# Editing a minibinder against RimM

The target is ribosome maturation factor RimM from Bacillota.

Target sequence: MDELLEIGKLVNTHGLKGEVKVTPWCDDADIFTRLESVTVNGENHSIENVRFHKGSVILKLDRVDSIDDAERLKNKILYTERSHLGELNEDTYYIKDLIGLEVYEDGQSLGIIDDCFPTGSNDVYVVKSDSGKQILIPAIKQVIKKVDIKNRRMDVELMEGLRDED

Starting binder sequence: GEEVEEVEVEEVGGRRRIRVRITIGEYEAIVQVEHSLDPEEMRRKLALLAELMAAARRLLRAQDALSPEEFEEKKRQRRLQFARQ

In silico complex, binder last:
Amino acid sequence: MDELLEIGKLVNTHGLKGEVKVTPWCDDADIFTRLESVTVNGENHSIENVRFHKGSVILKLDRVDSIDDAERLKNKILYTERSHLGELNEDTYYIKDLIGLEVYEDGQSLGIIDDCFPTGSNDVYVVKSDSGKQILIPAIKQVIKKVDIKNRRMDVELMEGLRDED
Amino acid sequence: GEEVEEVEVEEVGGRRRIRVRITIGEYEAIVQVEHSLDPEEMRRKLALLAELMAAARRLLRAQDALSPEEFEEKKRQRRLQFARQ
Repeated sequence: MDELLEIGKLVNTHGLKGEVKVTPWCDDADIFTRLESVTVNGENHSIENVRFHKGSVILKLDRVDSIDDAERLKNKILYTERSHLGELNEDTYYIKDLIGLEVYEDGQSLGIIDDCFPTGSNDVYVVKSDSGKQILIPAIKQVIKKVDIKNRRMDVELMEGLRDED
Repeated sequence: GEEVEEVEVEEVGGRRRIRVRITIGEYEAIVQVEHSLDPEEMRRKLALLAELMAAARRLLRAQDALSPEEFEEKKRQRRLQFARQ
């Protein structure tokens, strides 16, 4: 059974013919153009049309054909199966896949990734240690040496910029 | 919150290593530098440290401005966002 992932929230109706307004919870809102269906309120609905408006997504779902139909779905979470997500480019990860990885430097655990936070130049991983301290680690290739999602491990080297780089 | 700076200097294989640890509230920013006379590398390392410190301060401000529940909800909403290039 595939894992169901929360991809957005149906925040309002749109128009009189059953379209719905969705706030996306993923960076790549294009995912909605690639998905054939979503699950909402325990039922799978085919996506008949997708439009984008100012950070919102407007969907026409099958069997949602009136404002009353759309109103019954208001405030519900939209889900998709993980297998419906496309492959990501090299060195790109969903944040959910990074949460919980144990982070090591030279064989010593620094803690568990608790959050990923964007900055102006790069993303930052927040690594929470057993002591409760939270170490900020820049997500750059000079620091991140290995990401092993399958084994739930990340290897880092905090010596950025001193290495010979090609 | 208090900011605390710790600097450790050690030698590894005949090379000097400097670790700068800045603690800002519950957050730590760490940058390590092996002995180098390259000013450009040092400048990049210091800029990185400054960015990490700014990130720590933003996290503290968010924690102060949001309830714990709101802070955790914002984290959950980022779960399907991309990390790094």

Every structure here is a computed model, and each gain, loss or tie in binding is a prediction rather than a measurement.

## Trial 1

Q: How does R44G/R78I/F82L compare with the starting binder, the first template?

A: It ranks far worse and yields no reliable binding pose. In the template, R78 in helix 2 forms a salt bridge with target D115 and hydrogen-bonds to the C116 backbone, which isoleucine's side chain cannot do. Binder F82 lies against target L88, T92 and Y94, while R44 has no lasting contact. Losing R78 is a plausible cause, but the edits are not separated.

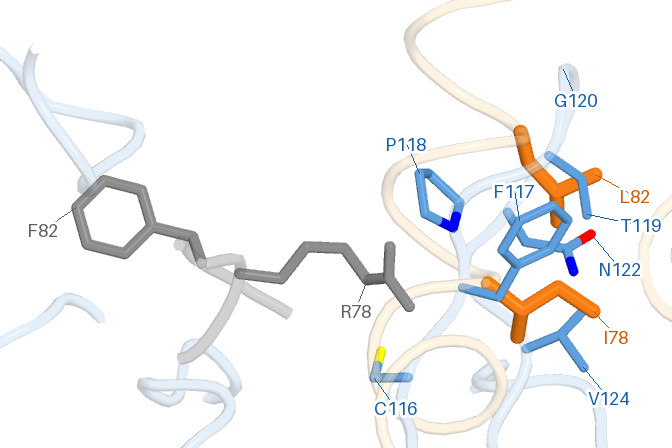
R78I and F82L overlaid on the template's pose near target C116, F117 and P118, with old side chains gray, new ones orange and target residues blue. The close-ups each come from a single predicted structure, whose polar contacts are dashed; the description keeps to bonds found in a majority of the models.

## Trial 2

Q: What does E28D do in the binder's strand 3?

A: Predicted binding is about unchanged, and the template stays. The shorter acid loses the salt bridge to target K133, touches I135 and keeps its backbone hydrogen bonds with Q134 and L136. That salt bridge appears dispensable.

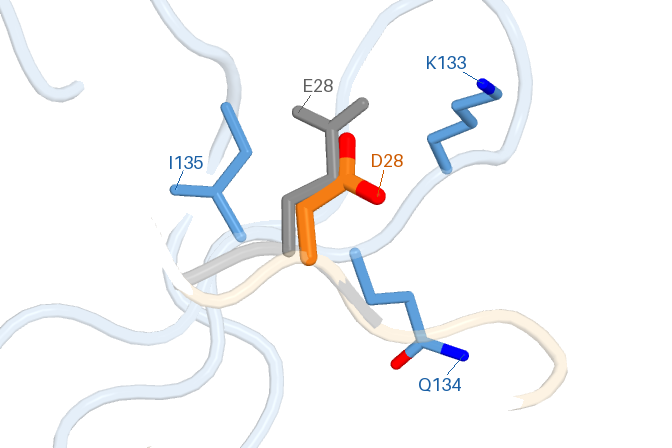
E28D beside target K133, Q134 and I135.

## Trial 3

Q: How does L59P/Q77N/F82I fare?

A: It underperforms the template in silico. Binder P59 still touches target F117, and N77 adds a hydrogen bond to W25. I82 keeps the phenylalanine's contacts with target L88, T92 and Y94, but no longer rests against D27 and D28. Proline may strain helix 1, or the smaller residue at 82 may fit less well.

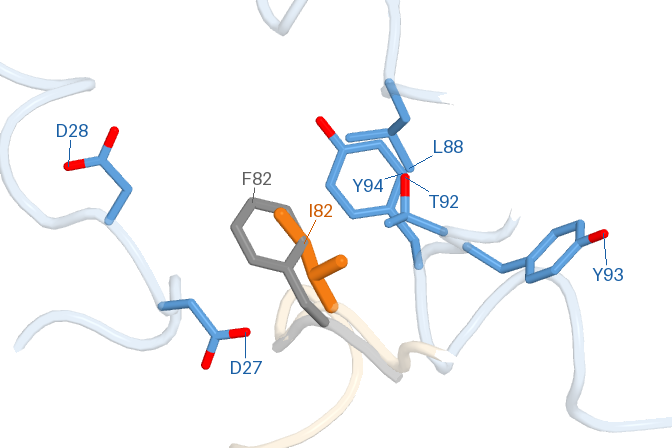
F82I among target D27, D28, L88, T92 and Y94.

## Trial 4

Q: What comes of A56L/Q81R/A83S?

A: The variant is predicted to bind worse. Binder L56 presses against target L136, which alanine only grazed. R81 gives up contact with target C26 and forms a salt bridge with D27, while S83 adds hydrogen bonds to D123 and Y125. These gains do not explain the decline, though binder E34 and L52 lose contact with target L162 and V124, respectively.

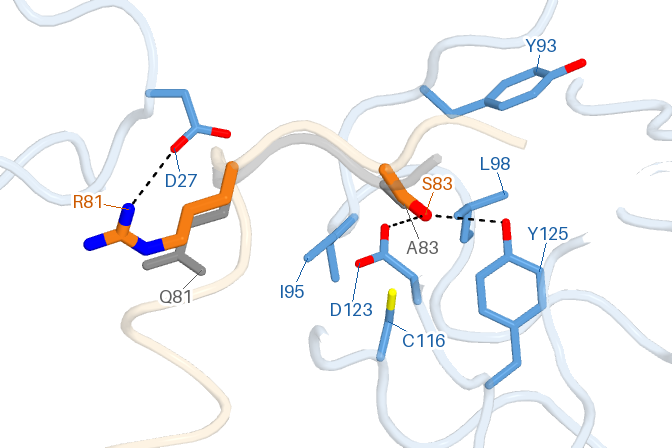
Q81R and A83S near target D27, Y93, D123 and Y125.

## Trial 5

Q: Where does E26L/L80I/F82L rank?

A: It ranks level with the template, which stays. Binder L26 keeps only the backbone hydrogen bond to target Q134. I80 trades target I7 for W25 and Y94, and L82 retains the phenylalanine's contacts except D28. Conservative hydrophobic swaps seem tolerated here, which makes F82L a less likely cause of the loss in trial 1.

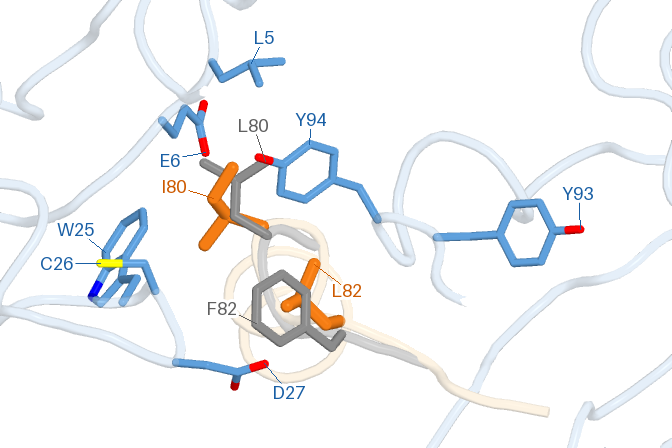
L80I and F82L near target L5, W25, C26, D27 and Y94.

## Trial 6

Q: What is the effect of E34T in strand 3?

A: It makes little difference in silico and is not kept. The glutamate lay against target M159 and L162, whereas threonine touches and hydrogen-bonds to E160. Exchanging nonpolar contact for a polar one appears to be an even trade.

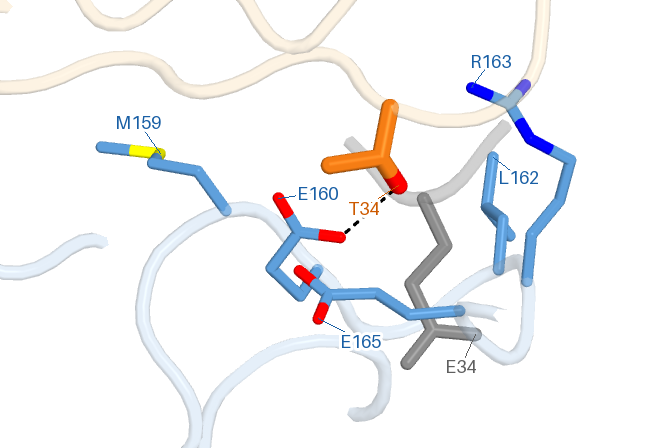
E34T near target M159, E160 and L162.

## Trial 7

Q: How does E34Y fare at the same position?

A: It outperforms the template in silico and replaces it. The tyrosine rests on target L158 and M159, and binder R15 also gains contact with M159. Since threonine did not help, the benefit probably comes from covering nonpolar side chains with a ring, beyond merely removing a charge. The strand pairing shifts too: binder E26 and Y27 leave target Q134, and I30 now bonds to its backbone.

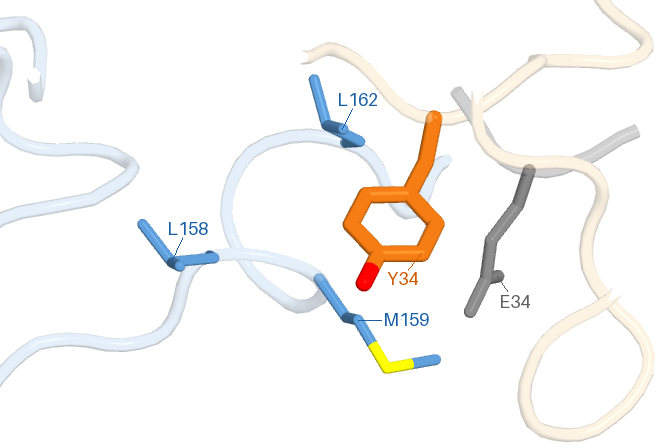
E34Y beside target L158, M159 and L162, with the old binder overlaid on the new pose.

## Trial 8

Q: With Y34 in place, what does I30E/R79Y/A83F do?

A: It ranks better, and all three edits enter the template. Binder E30 keeps the backbone pairing and adds a salt bridge to target K133. Y79 keeps the arginine's backbone bonds to target I95 and K96 and also touches I99.

The largest change is in strand 4, where A83 offered only backbone pairing with target Y93. F83 also reaches into a pocket formed by target L98, C116, F117, D123, Y125 and A139. Filling this largely nonpolar space is a likely contributor, although the trial does not isolate it.

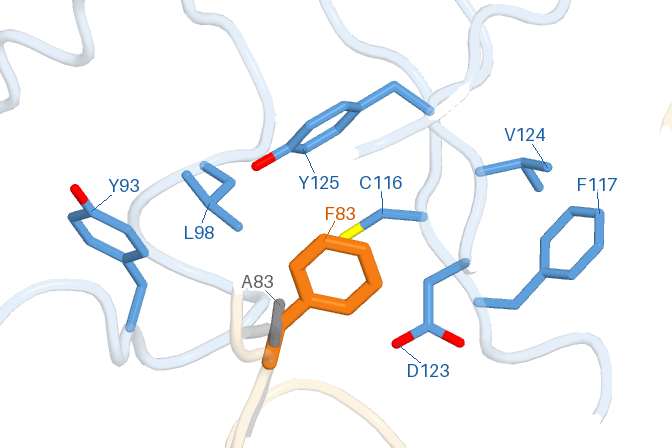
A83F among target Y93, L98, C116, F117, D123 and Y125.

## Trial 9

Q: What happens with K75A in helix 2?

A: The binder is predicted to bind far worse, and no dependable pose emerges. The lysine formed a salt bridge with target D114, hydrogen-bonded to its backbone and lay against D115. Alanine has neither the reach nor the charge for this. As the only edit, it points to K75 as an anchor on this acidic patch.

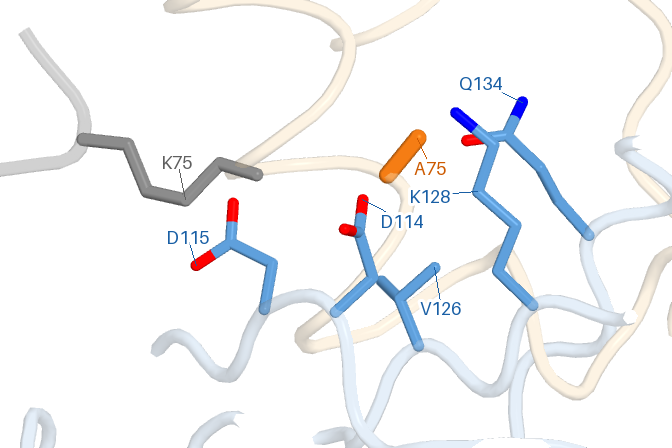
K75A overlaid on the template's pose near target D114 and D115.

## Trial 10

Q: How does R44E, a charge reversal in helix 1, compare?

A: The ranking hardly moves, so the template stays. The arginine only brushed target L162, and the glutamate merely skims L162 and R163. Position 44 seems too peripheral for its charge to matter much.

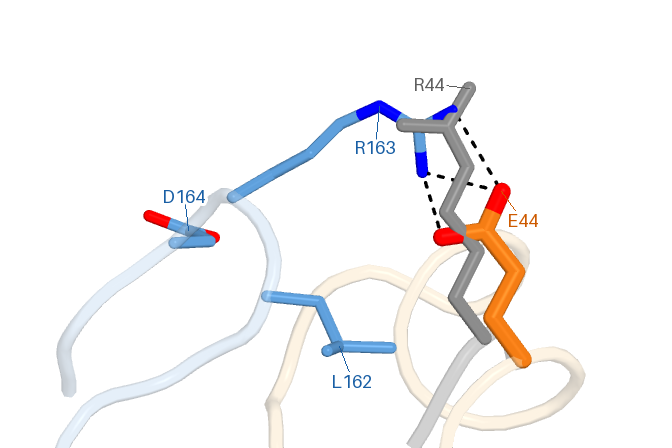
R44E near target L162, R163 and D164.

## Trial 11

Q: What follows from F83W in strand 4?

A: The variant is predicted to bind better and becomes the template. Tryptophan keeps the backbone pairing with target Y93 and most of the pocket contacts, exchanging A139 for I95. It also hydrogen-bonds to target Y125. The larger ring probably fills the pocket more fully, and its indole NH offers a donor that phenylalanine lacks.

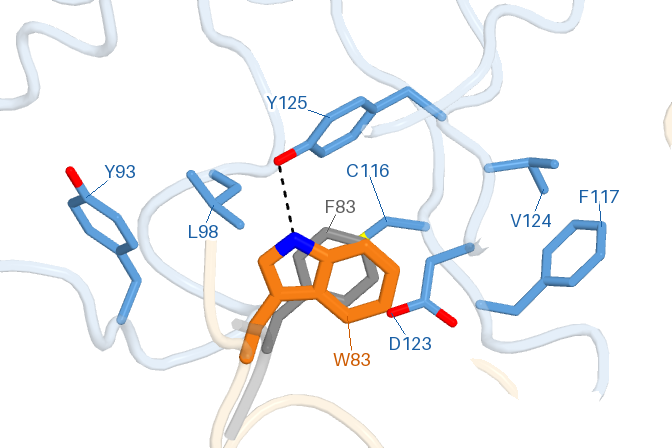
F83W among target Y93, L98, C116, F117, D123 and Y125.

## Trial 12

Q: How does G14A/E30R/F71K compare?

A: It ties with the template in silico and is not adopted. Binder positions 14 and 71 have no persistent target contact before or after. R30 makes the same backbone bonds to target Q134 and L136 as E30, whose salt bridge to K133 is already absent in this template. Position 30 apparently works mainly through its backbone.

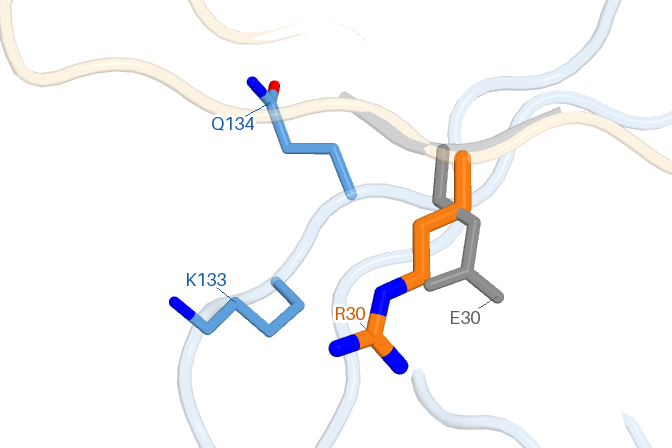
E30R beside target K133 and Q134.

## Trial 13

Q: What is the result of L48V/A55V/L80F?

A: It ranks far worse. In helix 1, V48 keeps target P138 but loses N122, while V55 adds L136 to alanine's contacts with F117 and V124. In the loop, F80 gains target E6 and K96 but loses I7 and the backbone hydrogen bond to D27.

Binder I80 lacked those same contacts in trial 5 without penalty, so their loss is an incomplete explanation. The ring may be too bulky, or the β-branched valines may suit the helix poorly.

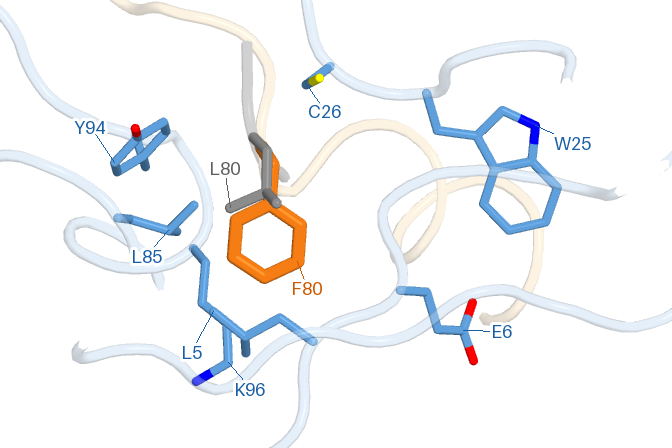
L80F among target L5, E6, C26, L85, Y94 and K96.

## Trial 14

Q: What does Q85W do at the binder's C-terminus?

A: It underperforms in silico. The glutamine hydrogen-bonded to target Y125 and paired its backbone with D91. Tryptophan keeps contact with Y93 and I144 and reaches V147, but loses both polar links. The added nonpolar surface apparently fails to compensate.

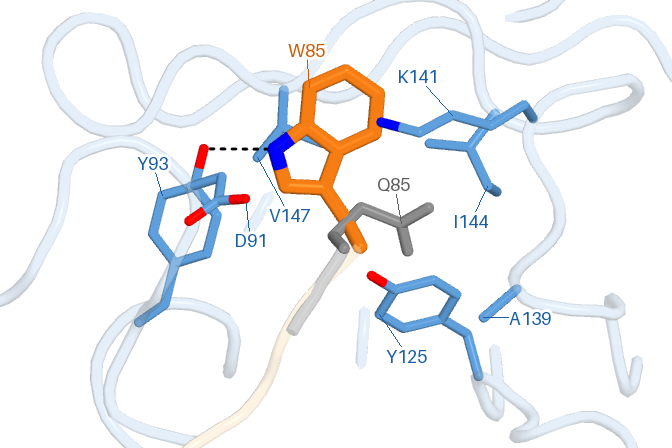
Q85W near target D91, Y93, Y125, I144 and V147.

## Trial 15

Q: How does E41L/R44H/R78Y fare?

A: It ranks far worse, with no trustworthy pose. Binder E41 sat near the like charge of target D164, and R44 had no stable contact. Tyrosine at 78 cannot reproduce the arginine's salt bridge to target D115. Trial 1 also replaced R78 and ended the same way. Both changed R44 too, but R44E was tolerated, so losing R78 is the likelier cause.

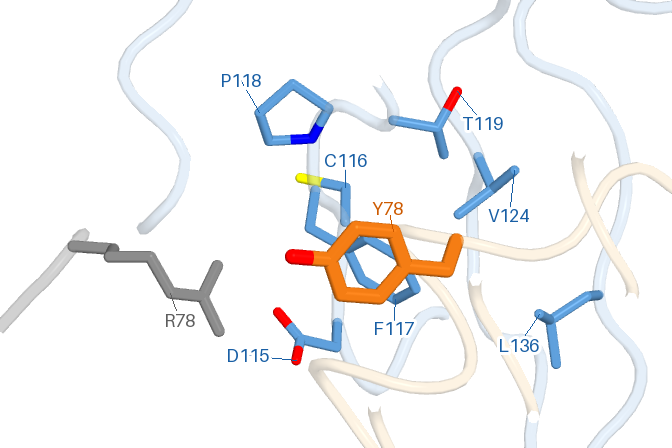
R78Y overlaid on the template's pose near target D115, C116 and F117.

## The resulting design

The best design comes from trial 11 and carries I30E/E34Y/R79Y/A83W. It ranks far better than the start, and its interface is predicted with confidence.

Final binder sequence: GEEVEEVEVEEVGGRRRIRVRITIGEYEAEVQVYHSLDPEEMRRKLALLAELMAAARRLLRAQDALSPEEFEEKKRQRYLQFWRQ

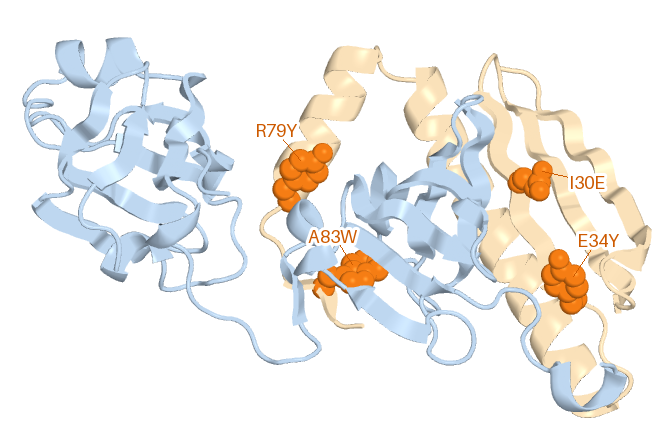
The final complex, with the target pale blue, the binder pale orange and side chains that differ from the start as orange spheres.

## What this target wants

The predictions favor a large aromatic at binder position 83, with tryptophan the best tried, in the pocket around target L98, F117 and Y125. They favor tyrosine at 34 against target L158 and M159. They also favor long, positive side chains facing target D114 and D115: K75 on direct evidence, and R78 by inference from combined edits.

Backbone hydrogen bonds align the modelled interface, joining binder 30 to target Q134 and L136, and binder 79–85 to target D27 and the D91–K96 stretch. Along that binder segment, the predictions favor leucine or isoleucine at 80, phenylalanine or leucine at 82, and glutamine over tryptophan at 85. In helix 1, binder L48, L52, A55 and L59 cover the nonpolar surface around target F117 and P138. Side chains at binder 28, 30 and 44 look more forgiving.

The predictions argue against removing the positive charges at 75 or 78, or trading the hydrogen bonds at 85 for bulk. More tentatively, since these edits came in groups, they discourage proline or added valines in helix 1 and phenylalanine at 80.